# Substitutions in a minibinder against Thf1

Our target was the protein Thf1 from Parasynechococcus marenigrum: MAERHTIADSKRAFHQAFPHVIAPLYRRIADELLVELHLLSHQATFQANSLFAVGLKTVFERFTQGYRPMEHPAALLSALCSSNGFDDEQLKQAAQHCLQDAEGHSDDAFQSWLKEQSLSDGAHYSRLMAVGLLALLEASSDESDASSLRQRAVKLSVDLGLPAERVEKDLTVFSSNSERMEQAVELMQETLAADRRKKEKRLAEAAESTAG

We began with this helical minibinder of 70 residues: SEEELEELLEKVVKAHKIFKKVFGRPIESAREAREFIIMLYGDEISEERTKELVRKYAEAVERVIRRFRQ

A model of the two together, with the target as the first chain:
Amino acid sequence: MAERHTIADSKRAFHQAFPHVIAPLYRRIADELLVELHLLSHQATFQANSLFAVGLKTVFERFTQGYRPMEHPAALLSALCSSNGFDDEQLKQAAQHCLQDAEGHSDDAFQSWLKEQSLSDGAHYSRLMAVGLLALLEASSDESDASSLRQRAVKLSVDLGLPAERVEKDLTVFSSNSERMEQAVELMQETLAADRRKKEKRLAEAAESTAG
Amino acid sequence: SEEELEELLEKVVKAHKIFKKVFGRPIESAREAREFIIMLYGDEISEERTKELVRKYAEAVERVIRRFRQ
Repeated sequence: MAERHTIADSKRAFHQAFPHVIAPLYRRIADELLVELHLLSHQATFQANSLFAVGLKTVFERFTQGYRPMEHPAALLSALCSSNGFDDEQLKQAAQHCLQDAEGHSDDAFQSWLKEQSLSDGAHYSRLMAVGLLALLEASSDESDASSLRQRAVKLSVDLGLPAERVEKDLTVFSSNSERMEQAVELMQETLAADRRKKEKRLAEAAESTAG
Repeated sequence: SEEELEELLEKVVKAHKIFKKVFGRPIESAREAREFIIMLYGDEISEERTKELVRKYAEAVERVIRRFRQ
């Protein structure tokens, strides 16, 4: 008990590994994942399976959209993982392989392959596993309707030993927050593009006045 | 320089307009302005240069930010 890595220890390690300012839009996801990974690292019954790896990749990518400078997201994820005892490269590779495999599966093969990710009795559930399941269904399915994919994920969660009520709640929150983040990034990009066009127009008009 | 200050304050105002659209409130500190400018304009100005400019012109930046709350 006295030897446990505290959240203060995780925060210290994180800031040493990622000594950069995190913009307000992205600070919340960094803070949430830091705490979430810390808590998971202290759950004796937690197993960082492929659903977790896919879920972590998916959440991180969705909530760091538009991040500048472009080289910071990889360093940020690495720091979040290493500060809490997770291997970023191993998780990234597991997620990539799992998503590639999902694209190649038939429905029966997909079900069999997913059973390897079943939670045993007493194993700790993470909302990242629910997001991972949803992402795998998106990769393996022609279905584009988000609500249908969520409902299918909830049904499959029962077969995988995931708590269906928590999965449904977590996926609803994830989908809402993901859409809101996408809209925020689009708004910022549109506003900046409009500002550039106005600045370019004014500079061109000033050049014409000076030349006349 | 005077041109340098004008460009900084223009970015503070633009950052505030975007910030307010996204977060539903005005920018409330030079720290928030600096951090949002770094995010928005990182391809144009480095993080270090932005910190330097906001520090150099702190009084002007704070005056503009105070106006956002009015």

The site on Thf1 had two sides. One was a helical stretch from Ala184 to Arg202, with nonpolar residues such as Met188 and Leu192 followed by charged ones such as Asp195. The other comprised residues from His20 to Arg27 and a loop from Arg68 to Glu71.

Every structure and outcome here was computed, with no affinity measurement behind it. The starting binder could not be placed on the target with confidence. Each variant was made from the best design so far, which I'll call the parent.

## Valine 22 to isoleucine and methionine 39 to glycine

With valine 22 changed to isoleucine and methionine 39 to glycine, predicted engagement of the target intensified greatly. A credible complex emerged, in which Ile22, on the binder's first helix, rested against target Ala184. Gly39, on the second helix, grazed target Ala23 and Arg68. Removing the long methionine may have let that helix approach, although this variant could not separate the two substitutions. Both were carried forward.

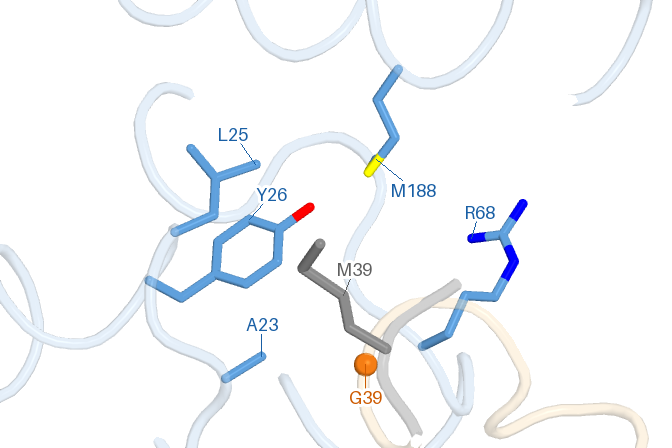
Methionine 39 to glycine, with the old side chain in gray, the new residue in orange and target Ala23, Leu25, Tyr26, Arg68 and Met188 in blue. These views use one predicted model apiece and draw its polar contacts as dashes; the discussion ignores those that don't recur across predictions.

## Lysine 51 to arginine

The binder bearing arginine in place of lysine 51 was predicted to engage the target slightly less tightly than the parent. Both positive side chains only brushed target Val21 from the third helix, and binder Glu44 gained a salt bridge to target Arg196. Those contacts did not explain the small decline. Lysine stayed.

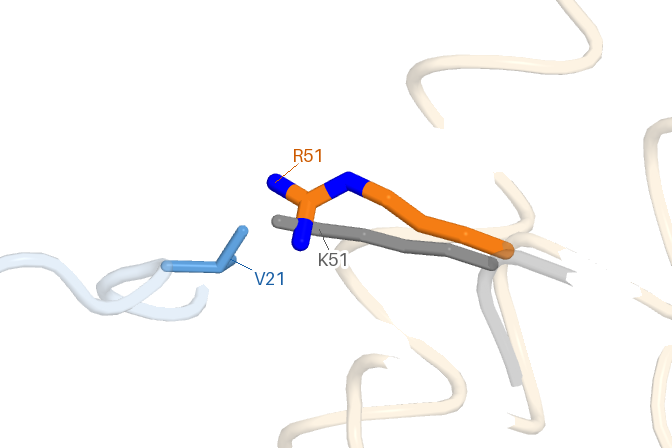
Lysine 51 to arginine, beside target Val21.

## Glutamate 47 to asparagine

Changing glutamate 47 to asparagine severely impaired predicted binding. In the parent, this third-helix glutamate lay against target His20 and Val21 and hydrogen-bonded to the Val21 backbone. With asparagine, no reliable complex was found. A shorter, neutral side chain may have been unable to maintain that anchor, and glutamate was retained.

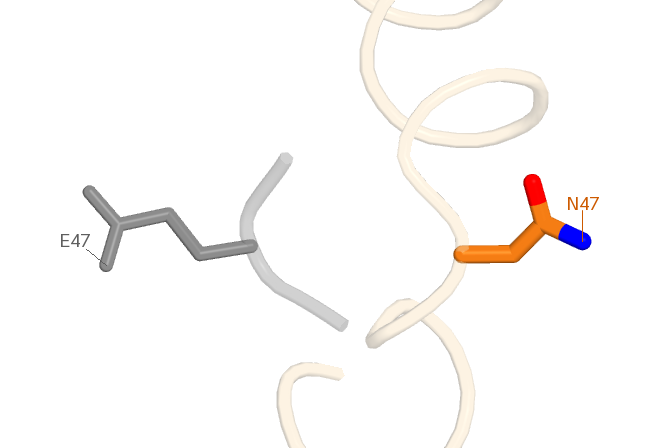
Glutamate 47 to asparagine, with the parent laid onto the new pose and no target residue near enough to draw.

## Lysine 14 to glutamate and isoleucine 22 to valine

With lysine 14 changed to glutamate and isoleucine 22 to valine, modelled engagement intensified slightly. On the first helix, Lys14 had scarcely reached target Asp195, whereas Glu14 packed against it and target Leu192, despite bringing two negative charges together.

The smaller Val22 only skimmed target Ala184 and Leu25, while binder Phe23 picked up contact with Leu25. The added packing may have outweighed the repulsion. This variant became the parent.

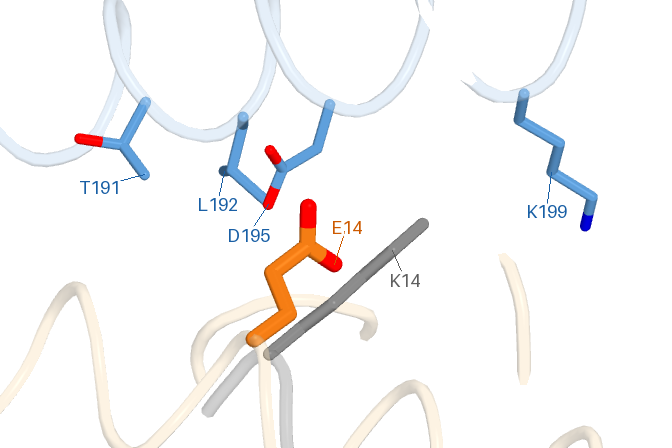
Lysine 14 to glutamate, among target Thr191, Leu192, Asp195 and Lys199.

## Glycine 39 to serine

The binder with glycine 39 changed to serine was predicted to hold the target far less tightly than the parent. Serine pressed on target Ala23, which glycine had only grazed. Binder Leu40 gained a backbone hydrogen bond to target Arg68, while binder Lys17 lost its salt bridge to target Asp195. My inference is that even a small side chain crowded this close approach. Glycine remained.

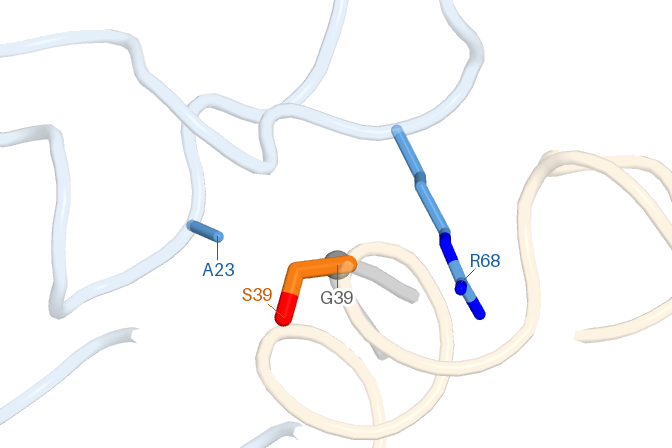
Glycine 39 to serine, near target Ala23 and Arg68.

## Valine 22 to isoleucine

Introduced on its own, the change from valine 22 to isoleucine slightly improved computed binding. Valine's glancing contacts gave way to firmer packing on target Ala184, although binder Phe23 lost its contact with target Leu25. The extra carbon probably reached the small alanine more easily. Isoleucine was carried forward.

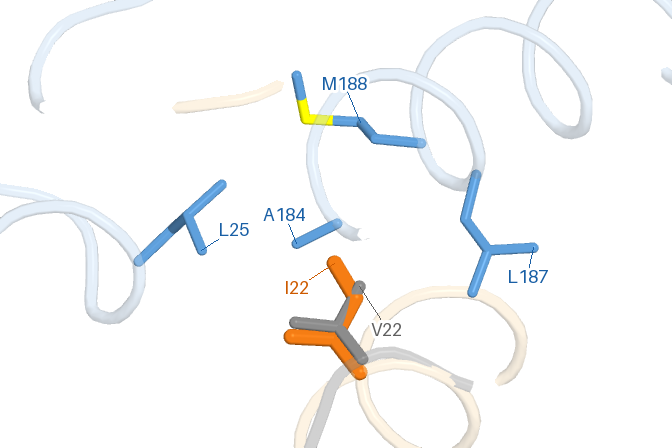
Valine 22 to isoleucine, with target Leu25, Ala184, Leu187 and Met188.

## Glycine 42 to valine

Predicted engagement waned sharply in the glycine 42 to valine variant. From the second helix, valine leaned on target Arg68 and Pro69, where glycine had made little contact, and binder Leu40 gained a backbone hydrogen bond to Arg68. Next door, however, binder Asp43 lost its hydrogen bond to the backbone of target Met70 and drew away from target Glu71. The branched side chain may have disturbed the fit against this loop, and it was not kept.

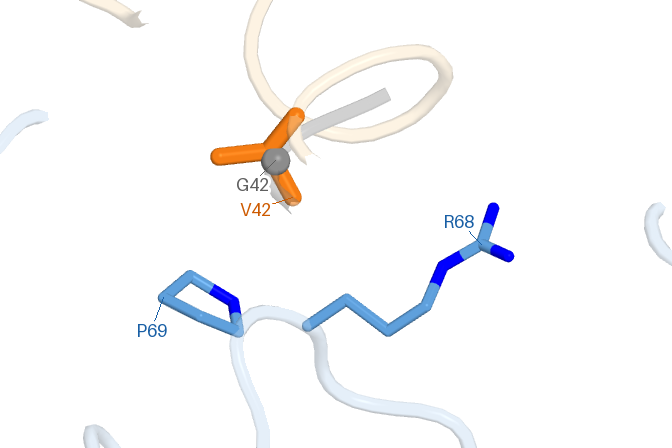
Glycine 42 to valine, beside target Arg68 and Pro69.

## Phenylalanine 36 to methionine

With phenylalanine 36 changed to methionine, the binder was expected to engage the target slightly more tightly than the parent. Both side chains sat against target Pro24 from the second helix, and binder Glu10 gained a salt bridge to target Lys199. Flexible methionine perhaps fitted the proline ring a little better. It joined the parent.

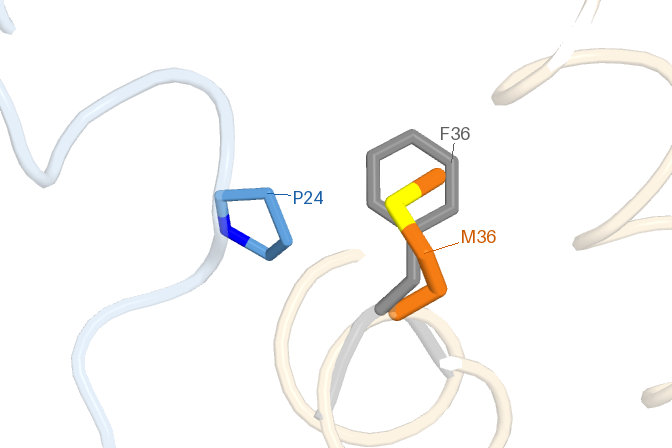
Phenylalanine 36 to methionine, next to target Pro24.

## Glutamate 14 to isoleucine and isoleucine 18 to valine

Together, glutamate 14 to isoleucine and isoleucine 18 to valine improved predicted binding. Ile14 still packed against target Asp195, now without the like charge. One helical turn along, Val18 kept the contacts with target Met188 and Thr191. Both positions let go of target Leu192.

Elsewhere, binder Ile22 reached target Leu25, and binder Lys17 lost its salt bridge to Asp195. Relief of repulsion was a plausible contributor, but neither substitution was made alone. Both went forward.

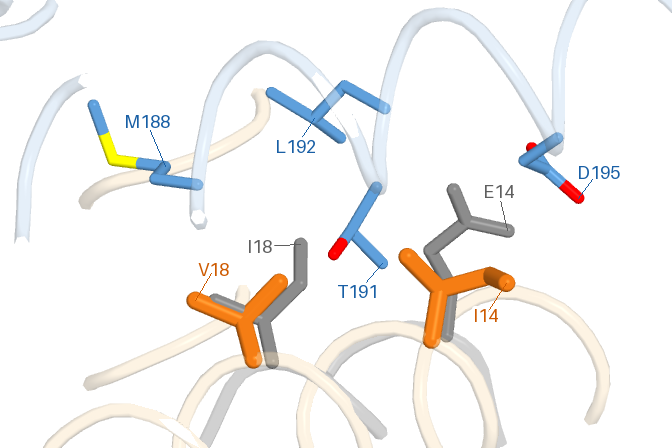
Glutamate 14 to isoleucine and isoleucine 18 to valine, with target Met188, Thr191, Leu192 and Asp195.

## Valine 18 to isoleucine and isoleucine 38 to methionine

Computed engagement waned slightly on changing valine 18 to isoleucine and isoleucine 38 to methionine. Ile18 regained target Leu192, and Met38, on the second helix, met target Val21 as isoleucine had. But the binder lost contacts from Glu10 to target Arg202, Ile22 to target Leu25 and Glu35 to target Pro24. These scattered losses may have offset the added packing, and the parent stood.

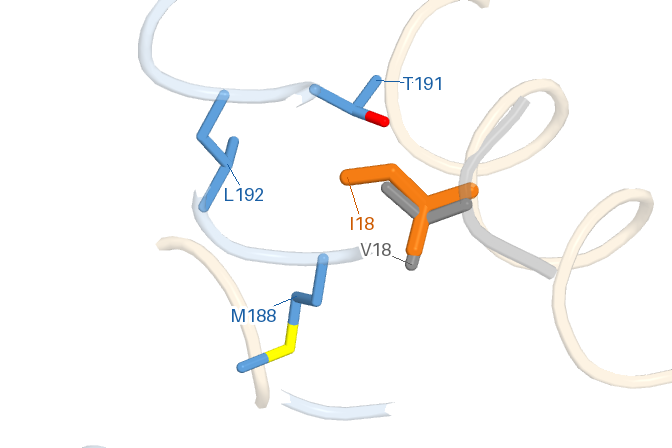
Valine 18 to isoleucine, facing target Met188, Thr191 and Leu192.

## Lysine 21 to aspartate and glycine 42 to proline

The binder with lysine 21 changed to aspartate and glycine 42 to proline was predicted to bind about as tightly as the parent. On the first helix, Lys21 had lain against target Leu187 and hydrogen-bonded to target Thr191, and the shorter aspartate hardly reached either.

Pro42 packed against target Arg68 and Pro69, as valine had. This time binder Asp43 lost its packing on Arg68 but kept its bond to target Met70, which may account for the different outcome. The two substitutions could also have offset each other. Neither was adopted.

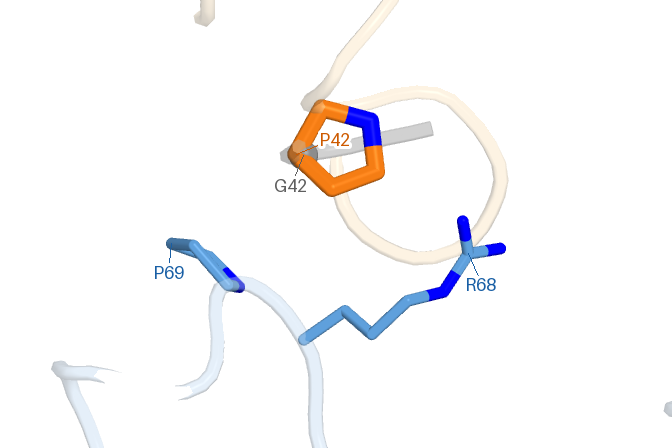
Glycine 42 to proline, beside target Arg68 and Pro69.

## Tyrosine 41 to threonine

Changing tyrosine 41 to threonine greatly impaired modelled binding. Tyrosine had reached from the second helix to target Leu192, whereas threonine made no lasting contact. Binder Asp43 also lost its packing and salt bridge with target Arg68 and its hydrogen bond to target Met70.

New salt bridges, from binder Glu7 and Lys17 to target Lys199 and Asp195 respectively, did not compensate. The large ring probably helped seat this whole segment, and tyrosine stayed.

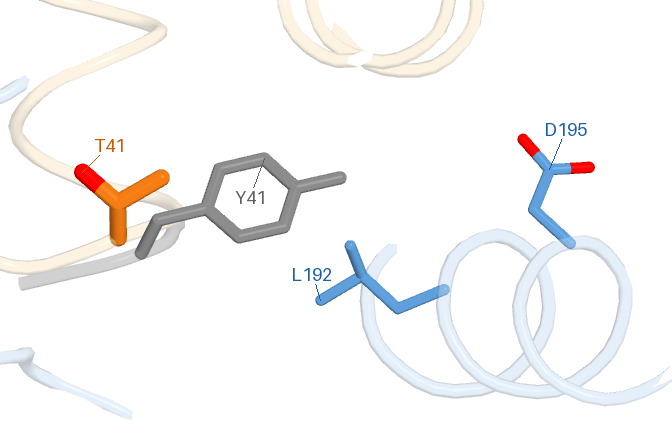
Tyrosine 41 to threonine, near target Leu192 and Asp195.

## Isoleucine 14 to asparagine and lysine 51 to methionine

With isoleucine 14 changed to asparagine and lysine 51 to methionine, predicted engagement waned. Asn14 traded packing on target Asp195 for a hydrogen bond, while Met51 remained at the fringe of target Val21. Binder Tyr41 and Glu44 gained polar contacts, but binder Lys21 lost its bond to target Thr191, and binder Ile22 exchanged target Leu25 for Leu187. The new polar contacts may not have repaid the cost of shedding water. The pair was dropped.

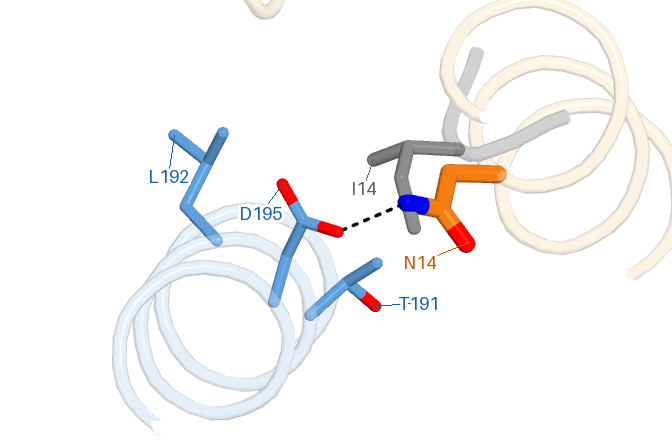
Isoleucine 14 to asparagine, with target Thr191, Leu192 and Asp195.

## Isoleucine 38 to aspartate and glutamate 47 to tyrosine

With isoleucine 38 changed to aspartate and glutamate 47 to tyrosine, the binder was predicted to engage far less tightly than the parent. Both original residues had packed against target Val21, and the variant had no dependable placement. A charge beside that nonpolar valine, the loss of glutamate's bond to its backbone, or both could have been responsible. The parent was retained.

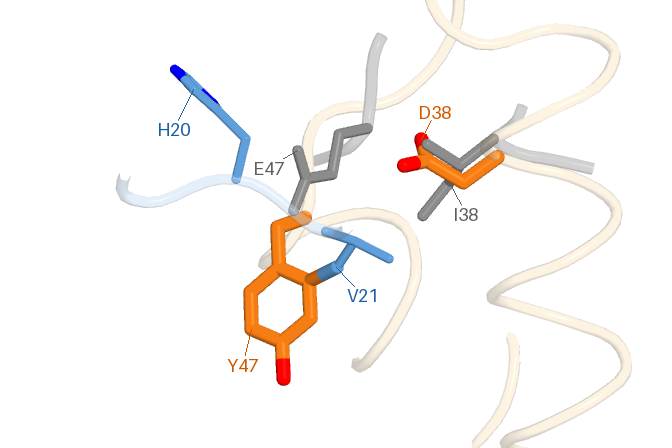
Isoleucine 38 to aspartate and glutamate 47 to tyrosine, with target His20 and Val21.

## Isoleucine 22 to glutamine

Changing isoleucine 22 to glutamine had essentially no effect on predicted binding. Glutamine kept the contact with target Leu25 but gave up Ala184. Binder Glu10 lost its salt bridge to target Arg202, and binder Tyr41 and Asp43 lost packing on target Leu192 and Arg68 respectively. Why these losses cost so little was unclear. Isoleucine remained.

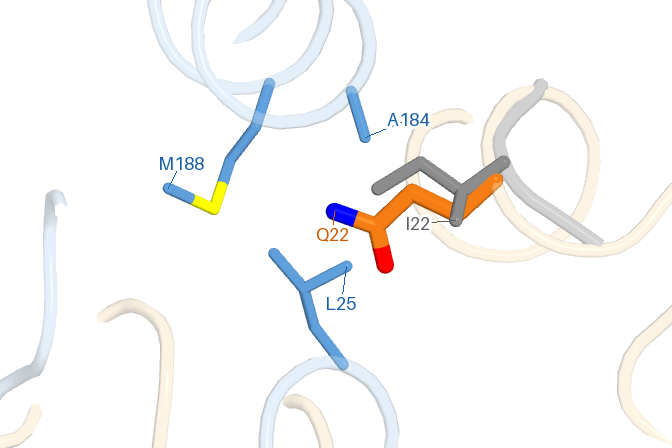
Isoleucine 22 to glutamine, among target Leu25, Ala184 and Met188.

## The resulting design and what Thf1 favored

The best design overall came from the variant that introduced Ile14 and Val18: SEEELEELLEKVVIAHKVFKKIFGRPIESAREAREMIIGLYGDEISEERTKELVRKYAEAVERVIRRFRQ

It also carried Ile22, Met36 and Gly39. Its interface was modelled with confidence, and its predicted binding far surpassed that of the start.

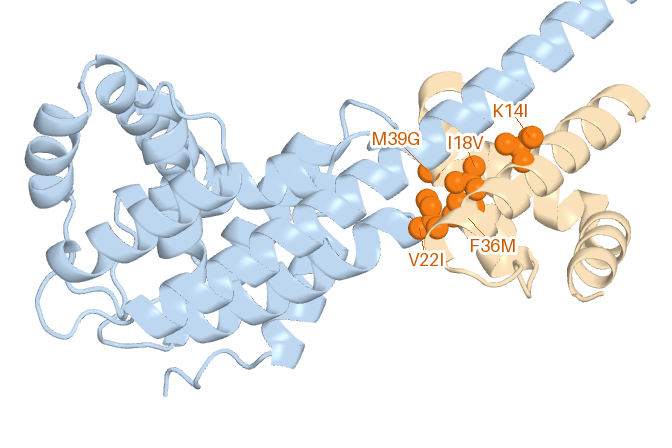
The final complex, with the target pale blue, the binder pale orange and side chains that differ from the start as orange spheres.

So what should you take away? Along the target helix, the predictions favored nonpolar packing from binder Ile14, Val18 and Leu40, and a large ring at Tyr41. Position 22 slightly preferred isoleucine to valine but tolerated glutamine. Binder Glu10 and Glu44 paired with target Arg202 and Arg196.

Across the site, they favored binder Phe19, Phe23 and Met36 around target Pro24, binder Ile38 on target Val21, and binder Glu35 opposite target Arg27. Two acidic binder residues, Asp43 and Glu47, bonded to the target backbone, and every variant that lost either bond fared much worse.

The predictions argued against even a serine in place of Gly39, against valine at 42, and against shortening Tyr41 or Glu47. Above all, they favored preserving the close approach and the backbone anchors over simply adding contacts.